# Fitting a nanobody to a DUF3211 protein

How can a binder cover an exposed patch of aromatic and aliphatic side chains while also accommodating the serines and arginine beside it? That is the problem posed by this site on a DUF3211 domain-containing protein from an unclassified Sulfolobus. The binder is a nanobody. Every structure and effect described here comes from computer prediction, with no binding measured.

Target sequence: MELEKEIKVNHEITSLFKILSDPCFIIPKIFPSIKHIECKGDEFKGNGNLSILGEYDFRGRVYVGDSRIKYIYNTTKGNGTLEIEKVNVGIIKLKLEHDNGLSSYFIRFLFSSNLRKMEKELDEEIRIERIRRKI

Starting nanobody: DVQLVESGGGLVQPGGSLRLSCAASGDVFSIVVMGWYRQAPGKQRELVATITRAGLTNYADSVKGRFTISRDNAKNTVYLQMNSLRPEDTAVYYCNAAARLRSGDNGLYWGQGTLVTVSS

Backbone model:
Amino acid sequence: MELEKEIKVNHEITSLFKILSDPCFIIPKIFPSIKHIECKGDEFKGNGNLSILGEYDFRGRVYVGDSRIKYIYNTTKGNGTLEIEKVNVGIIKLKLEHDNGLSSYFIRFLFSSNLRKMEKELDEEIRIERIRRKI
Amino acid sequence: DVQLVESGGGLVQPGGSLRLSCAASGDVFSIVVMGWYRQAPGKQRELVATITRAGLTNYADSVKGRFTISRDNAKNTVYLQMNSLRPEDTAVYYCNAAARLRSGDNGLYWGQGTLVTVSS
């Protein structure tokens, strides 16, 4: 499964990439119904509850390059990657690739819904987070 | 909000057939995915079958070739035709849907379930 979304974000690039590379900021906005997340350096782990689809555990790592951030993760409900790339001034592209067995249509719906919400809300959420971090 | 109402459960002998129905109602803009789950006593709920609005289907291996999922998009109704029923098919069957509401909200919804008992 692949999902792509371009998002308008108007923030200074160094602060933007610092926030976009924080798994504890990004992963709760992408993964549905997270109950717990822990972050230690470039690694993260946690769990969530999809109600009728069941509980899931996850873990992963983030890799940060000059113009690209890549999350690689494994879950009990499938494995995948999230890439975040600067494609233009004030525009980032998110590309989610997820390998998920039988439940793929419901999981695709949940990821797609979260990406749509992120498109509307991410710029403001980063602004608030920059204030909290004094960056 | 969306309400899902299942029907068609009952008692049937091994080798028999049942047809489950589930009607969705409420302030629905579109229903993207519908499906059936089941839960036997003391067991975890499991996926049985799913169908998209475009008619793409997916089945659990344990029911493939015996069960057929279909939907009527005009009636917002999903069906599960269950043939060659076995005692291990005994469970409460739950309908579920991924829907977008006219308000713009999205969500997963499920009904209260219908009991299927396969017994001699």
């Amino acid at each position: 499964m692949e999902l792509e979304k371009e998002i308008k974000v108007n923030h200074e690039i160094t602060s933007l990439f610092k926030i976009l590379s924080d798994p504890c900021f990004i992963i709760p906005k992408i993964f549905p119904s997270i109950k717990h997340i822990e972050c230690k350096g470039d690694e993260f782990k946690g769990n969530g509850n999809l109600s009728i689809l069941g509980e899931y555990d996850f873990r992963g790592r983030v890799y940060v390059g000059d113009s690209r951030i890549k999350y690689i993760y494994n879950t009990t409900k499938g494995n995948g990657t999230l890439e975040i790339e600067k494609v233009n001034v004030g525009i980032i592209k998110l590309k989610l690739e997820h390998d998920n067995g039988l439940s793929s249509y419901f999981i695709r719906f949940l990821f797609s819904s979260n990406l749509r919400k992120m498109e509307k809300e991410l710029d403001e959420e980063i602004r608030i987070e920059r204030i909290r971090r004094k960056i | 909000d969306v309400q899902l109402v299942e029907s068609g459960g009952g008692l049937v002998q091994p080798g028999g057939s049942l047809r489950l129905s589930c009607a969705a109602s409420g302030d629905v803009f579109s229903i993207v995915v519908m499906g059936w789950y089941r839960q036997a006593p003391g067991k975890q709920r499991e996926l049985v079958a799913t169908i998209t609005r475009a008619g793409l289907t997916n089945y659990a291996d344990s029911v493939k070739g015996r069960f057929t999922i279909s939907r009527d998009n005009a009636k917002n109704t999903v069906y599960l035709q269950m043939n060659s029923l076995r005692p291990e098919d005994t469970a409460v069957y739950y309908c579920n849907a991924a829907a977008r509401l006219r308000s713009g909200d999205n969500g997963l919804y499920w009904g209260q379930g219908t009991l299927v008992t396969v017994s001699s």

Residues are numbered sequentially along each chain, without an antibody numbering scheme. Each variant is built from and compared with the reference, the best design so far, which at first is the starting nanobody.

## 1. Positions 106 and 107

In the binder's CDR3 loop, Asn106 rests against target Phe109 and hydrogen-bonds to Ser113, while Gly107 grazes Phe109. What follows from changing asparagine 106 to arginine and glycine 107 to asparagine?

The pair is predicted to impair binding. No reliable pose emerges, so the new contacts are unknown. Added bulk or lost glycine flexibility could be responsible.

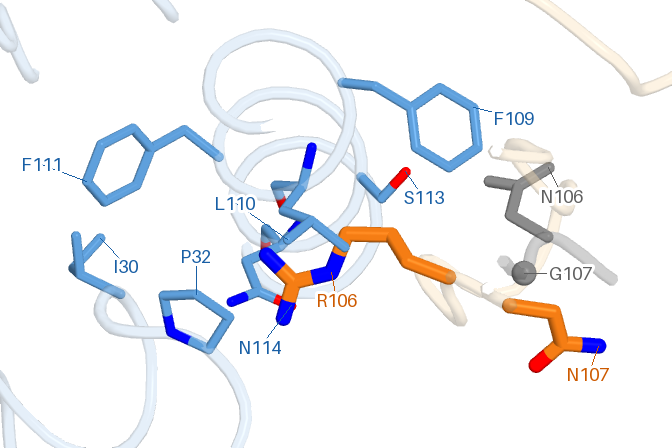
Asparagine 106 to arginine and glycine 107 to asparagine, overlaid on the earlier pose near target Phe109, Leu110 and Ser113, with old side chains gray, new ones orange and target residues blue. Throughout, dashed lines are the polar contacts of just the one model drawn; a bond that most other predictions lack is treated as absent in the text.

## 2. Positions 32 and 106

Binder Val32, in CDR1, shares target Phe109 with Asn106. How does the design fare with valine 32 to tyrosine and asparagine 106 to tyrosine?

It is a poorer predicted binder, and its placement is uncertain. Aromatic rings can stack, but two more may crowd Phe109.

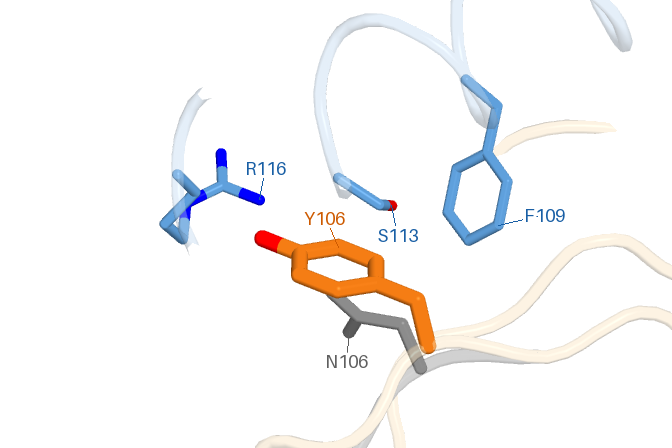
Asparagine 106 to tyrosine, overlaid on the earlier pose beside target Phe109, Ser113 and Arg116.

## 3. Position 98

Binder Ala98, in CDR3, touches target Phe106 and Phe109. What does changing alanine 98 to glycine do?

The replacement is predicted to destabilize the complex, leaving no dependable pose. The methyl group probably fills space against the two rings, and glycine may also loosen the backbone.

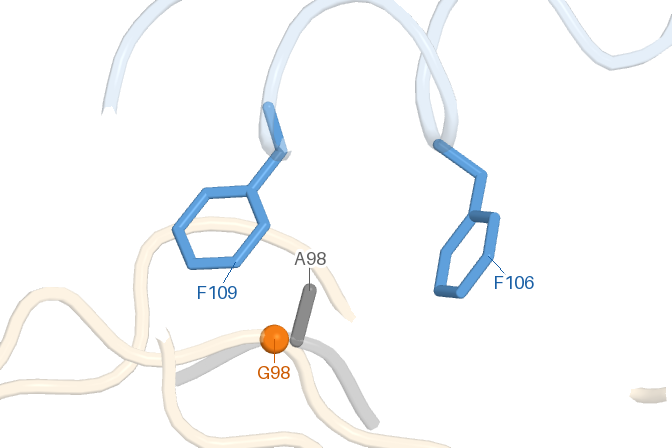
Alanine 98 to glycine, with target Phe106 and Phe109.

## 4. Position 32

Binder Val32 lies against target Phe109. What is the effect of valine 32 to alanine?

Predicted binding is about the same, and the reference stays. Alanine still reaches Phe109, and binder Tyr37 picks up target Phe106. Valine's branches appear dispensable.

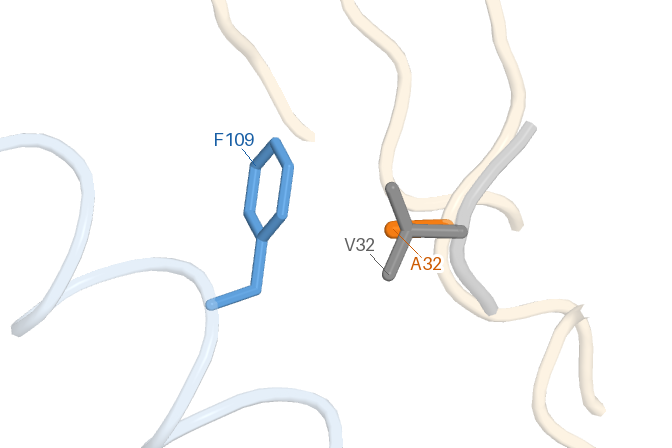
Valine 32 to alanine, with target Phe109.

## 5. Position 99

Binder Ala99, in CDR3, only brushes target Phe109. How does the complex respond to alanine 99 to valine?

The variant is predicted to bind worse and has no trustworthy pose. So faint a contact does not explain this, though branching might disturb the loop's shape.

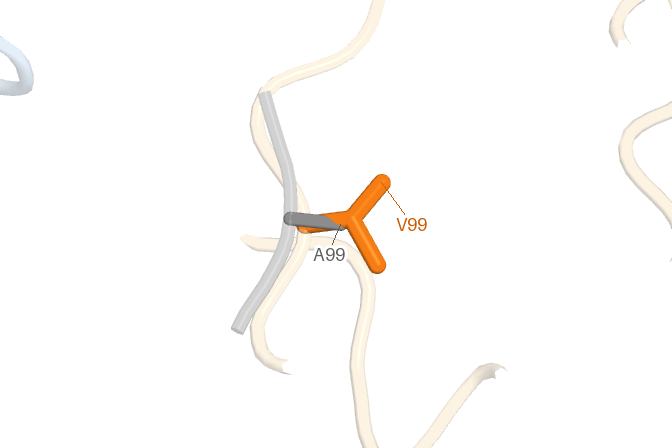
Alanine 99 to valine, with no target residue near enough to draw.

## 6. Position 35

Binder Gly35, in CDR1, makes marginal contact with target Phe106. What happens with glycine 35 to arginine?

The result is a predicted loss, with no clear docking arrangement. A long, charged side chain probably fits poorly beside this nonpolar ring.

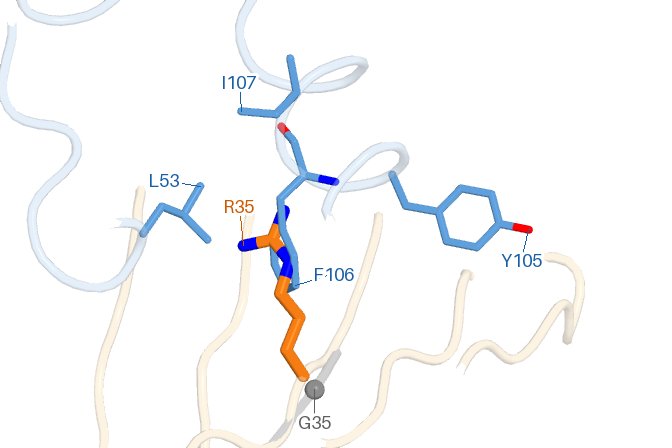
Glycine 35 to arginine, overlaid on the earlier pose near target Leu53, Tyr105, Phe106 and Ile107.

## 7. Positions 56 and 106

Binder Leu56, in CDR2, leans on target Tyr105, and Asn106 meets Phe109 and Ser113. What comes of leucine 56 to lysine with asparagine 106 to aspartate?

The pair gives a large predicted gain, and this variant becomes the reference. Lys56 still lies against Tyr105. Asp106 keeps the Phe109 contact and the Ser113 hydrogen bond, fits against that serine, and adds a salt bridge to target Arg116. Binder Arg100, already near Arg116, now touches it. The carboxylate plausibly offsets these neighboring positive charges, although this variant alone cannot apportion credit.

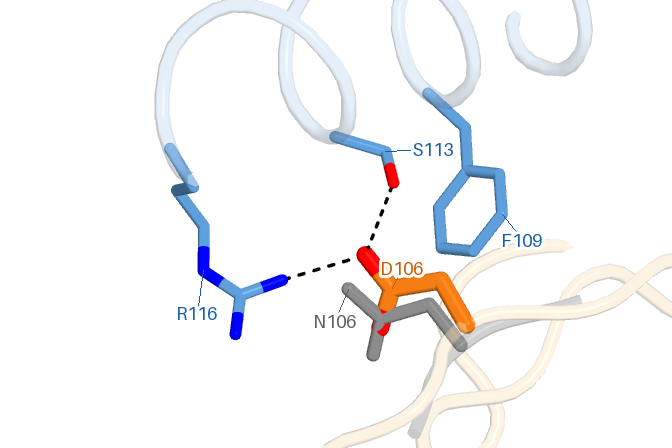
Asparagine 106 to aspartate, with target Phe109, Ser113 and Arg116.

## 8. Positions 32 and 106

Binder Val32 contacts target Phe109, and Asp106 engages Phe109, Ser113 and Arg116. What results from valine 32 to asparagine plus aspartate 106 to asparagine?

The variant is predicted to bind far worse. Both asparagines touch Phe109 and the Ser113 hydrogen bond survives, but the salt bridge disappears, as does binder Arg100's packing against Arg116. Losing the charge is a likely cause, and a polar amide at 32 may also contribute.

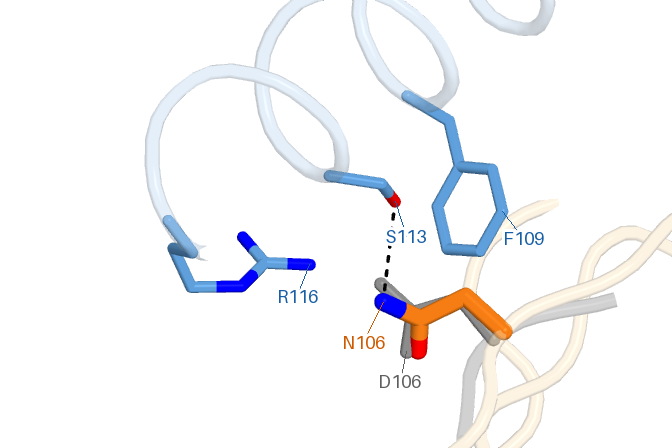
Aspartate 106 to asparagine, with target Phe109, Ser113 and Arg116.

## 9. Positions 33 and 58

Binder Val33, in CDR1, sits against target Tyr105 and Phe106, while Asn58, in CDR2, now skims Ser104 and Tyr105. How do valine 33 to tryptophan and asparagine 58 to leucine fare?

Together they are predicted to destabilize the complex greatly, and no convincing pose is found. Tryptophan may be too large for valine's place, but leucine's part is unresolved.

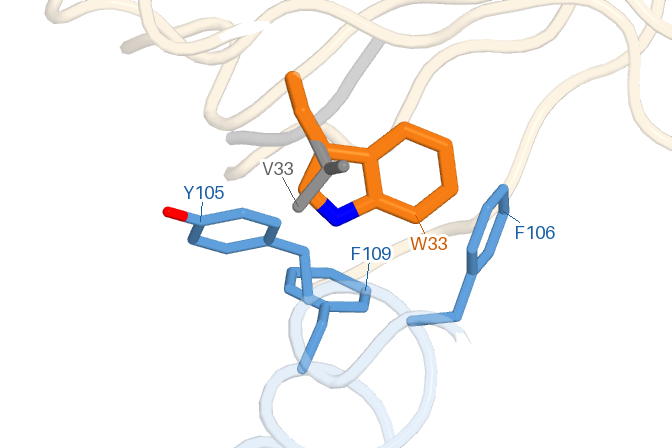
Valine 33 to tryptophan, with target Tyr105, Phe106 and Phe109.

## 10. Positions 58 and 100

Binder Asn58 lightly touches target Ser104 and Tyr105, and Arg100, in CDR3, lies against Arg116 despite their like charges. What follows from asparagine 58 to lysine with arginine 100 to asparagine?

The predicted loss is large, and the binder's placement becomes unreliable. Removing a like charge might be expected to help, but Arg100 may also supply packing or support the loop. This variant cannot separate the two replacements.

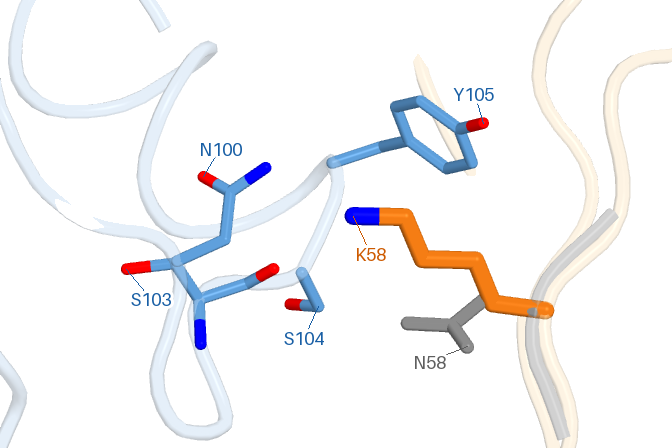
Asparagine 58 to lysine, overlaid on the earlier pose near target Asn100, Ser103, Ser104 and Tyr105.

## 11. Position 106

Binder Asp106 touches target Phe109, hydrogen-bonds to Ser113 and pairs with Arg116. What does aspartate 106 to glutamate change?

Predicted binding holds roughly level, so aspartate stays. Glutamate keeps these interactions, although binder Arg100 no longer rests on Arg116. Charge seems to matter more than exact length.

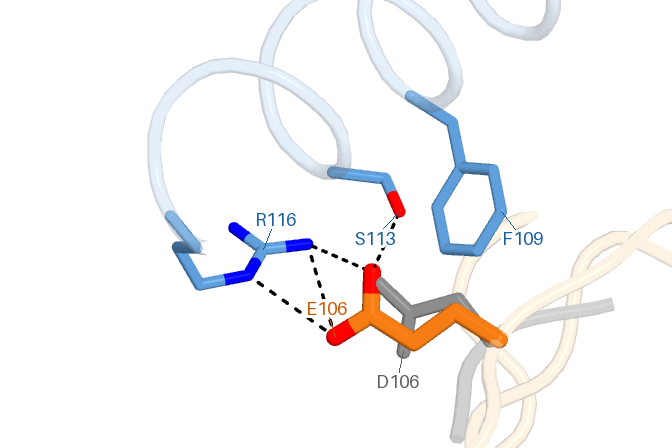
Aspartate 106 to glutamate, with target Phe109, Ser113 and Arg116.

## 12. Positions 35 and 106

Binder Gly35 grazes target Phe106, while Asp106 contacts Phe109, Ser113 and Arg116. What is the effect of glycine 35 to asparagine with aspartate 106 to glycine?

The combination is predicted to impair binding severely and yields no credible pose. Glycine cannot form the salt bridge, and asparagine may crowd Phe106. Either could account for the result.

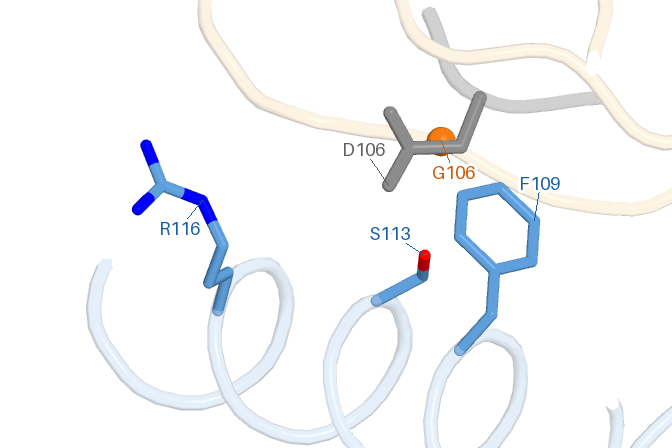
Aspartate 106 to glycine, with target Phe109, Ser113 and Arg116.

## 13. Positions 34 and 35

Binder Met34 and Gly35, both in CDR1, make only slight contact with target Phe106. What happens with methionine 34 to histidine and glycine 35 to tryptophan?

This is a much poorer predicted binder, with no settled pose. Every side chain tried at 35 accompanies a predicted loss, suggesting little room there. Histidine could also disturb the nanobody's core, where this methionine usually points.

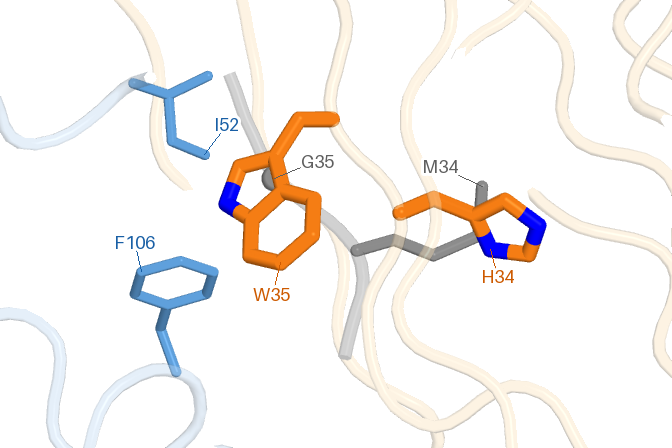
Methionine 34 to histidine and glycine 35 to tryptophan, with target Ile52 and Phe106.

## 14. Position 58

Binder Asn58 just reaches target Ser104 and Tyr105. What does asparagine 58 to lysine do alone?

It is predicted to improve binding, and the variant becomes the reference. Lys58 lies against target Leu102 and Tyr105, while binder Leu108 loses a contact with target Ile52. Lysine's long hydrocarbon stem probably covers surface that asparagine leaves open. The result also points to the Arg100 replacement as the likely problem in variant 10.

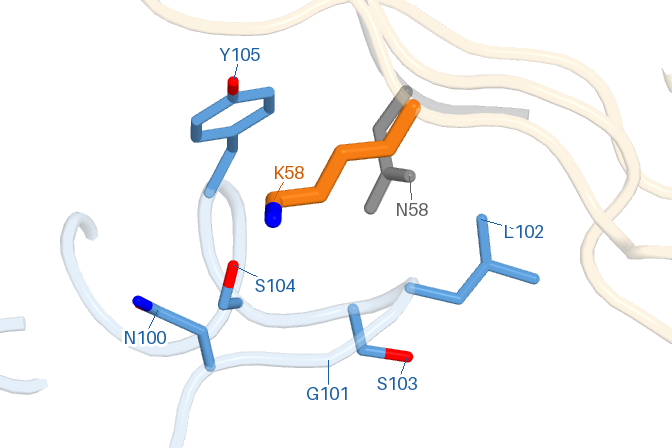
Asparagine 58 to lysine, with target Gly101, Leu102, Ser104 and Tyr105.

## 15. Position 56

Binder Lys56 rests on target Tyr105. How does lysine 56 to leucine compare?

Predicted binding is essentially unchanged, and lysine is kept. Leucine contacts the same ring, so either hydrocarbon surface seems to serve. This suggests that Asp106 supplies most of the predicted gain in variant 7.

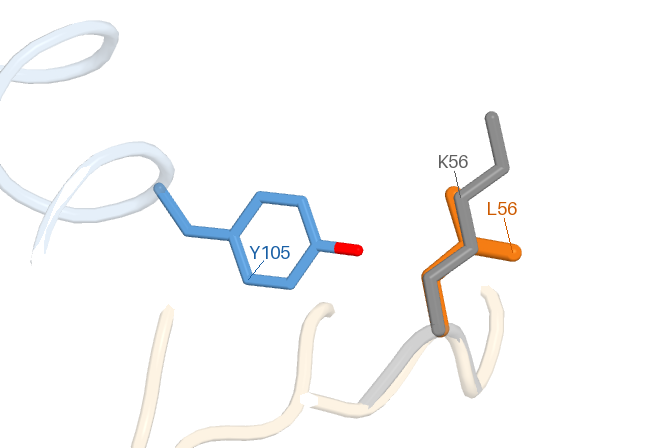
Lysine 56 to leucine, with target Tyr105.

## 16. Position 106

Binder Asp106 meets target Phe109 and Ser113 and forms a salt bridge with Arg116. What comes of aspartate 106 to arginine?

The variant is predicted to bind worse. Arginine keeps the Phe109 contact and Ser113 hydrogen bond, but sets a positive charge beside Arg116. Binder Arg100 is no longer close to that charge, and Lys58 gains hydrogen bonds to target Ser104 and the Gly101 backbone. These changes apparently do not make up for trading attraction for repulsion.

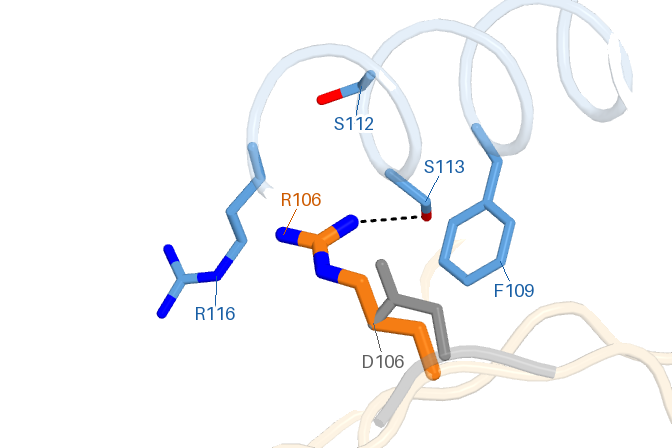
Aspartate 106 to arginine, with target Phe109, Ser112, Ser113 and Arg116.

## What this target wants

The best design is variant 14, carrying leucine 56 to lysine, asparagine 58 to lysine and asparagine 106 to aspartate. It is predicted to bind far better than the start, with moderate confidence in the modelled interface.

Final nanobody: DVQLVESGGGLVQPGGSLRLSCAASGDVFSIVVMGWYRQAPGKQRELVATITRAGKTKYADSVKGRFTISRDNAKNTVYLQMNSLRPEDTAVYYCNAAARLRSGDDGLYWGQGTLVTVSS

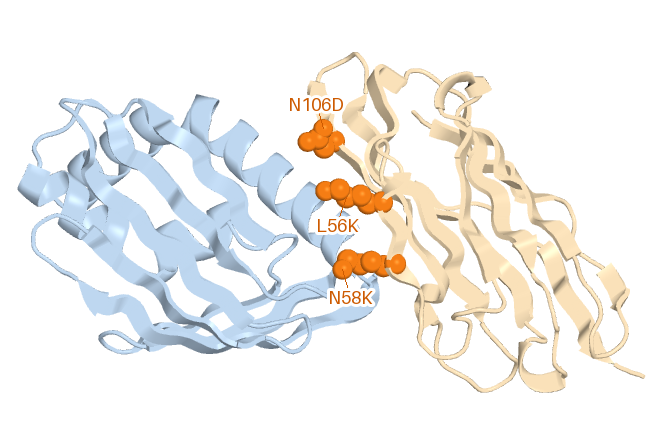
The final complex, with the target pale blue, the binder pale orange and side chains that differ from the start as orange spheres.

The predictions favor close, largely nonpolar packing over the target's Tyr105, Phe106 and Phe109, supplied by binder Val32, Val33, Ala98 and Leu108. Binder framework residues Tyr37, Arg45, Leu47 and Trp110, never varied here, extend the interface across target Ser51, Ile52, Leu53 and Leu102.

At binder position 106, they favor aspartate or glutamate, pairing with target Arg116 while hydrogen-bonding to Ser113. At 58, they favor lysine reaching target Leu102 and Tyr105. Position 56 accepts lysine or leucine, and 32 accepts valine or alanine.

The predictions argue for keeping binder Gly35, Ala98, Ala99 and probably Arg100, and against a positive charge at 106. Large aromatics at 32 to 35 also look unfavorable, though each was tried only alongside another replacement.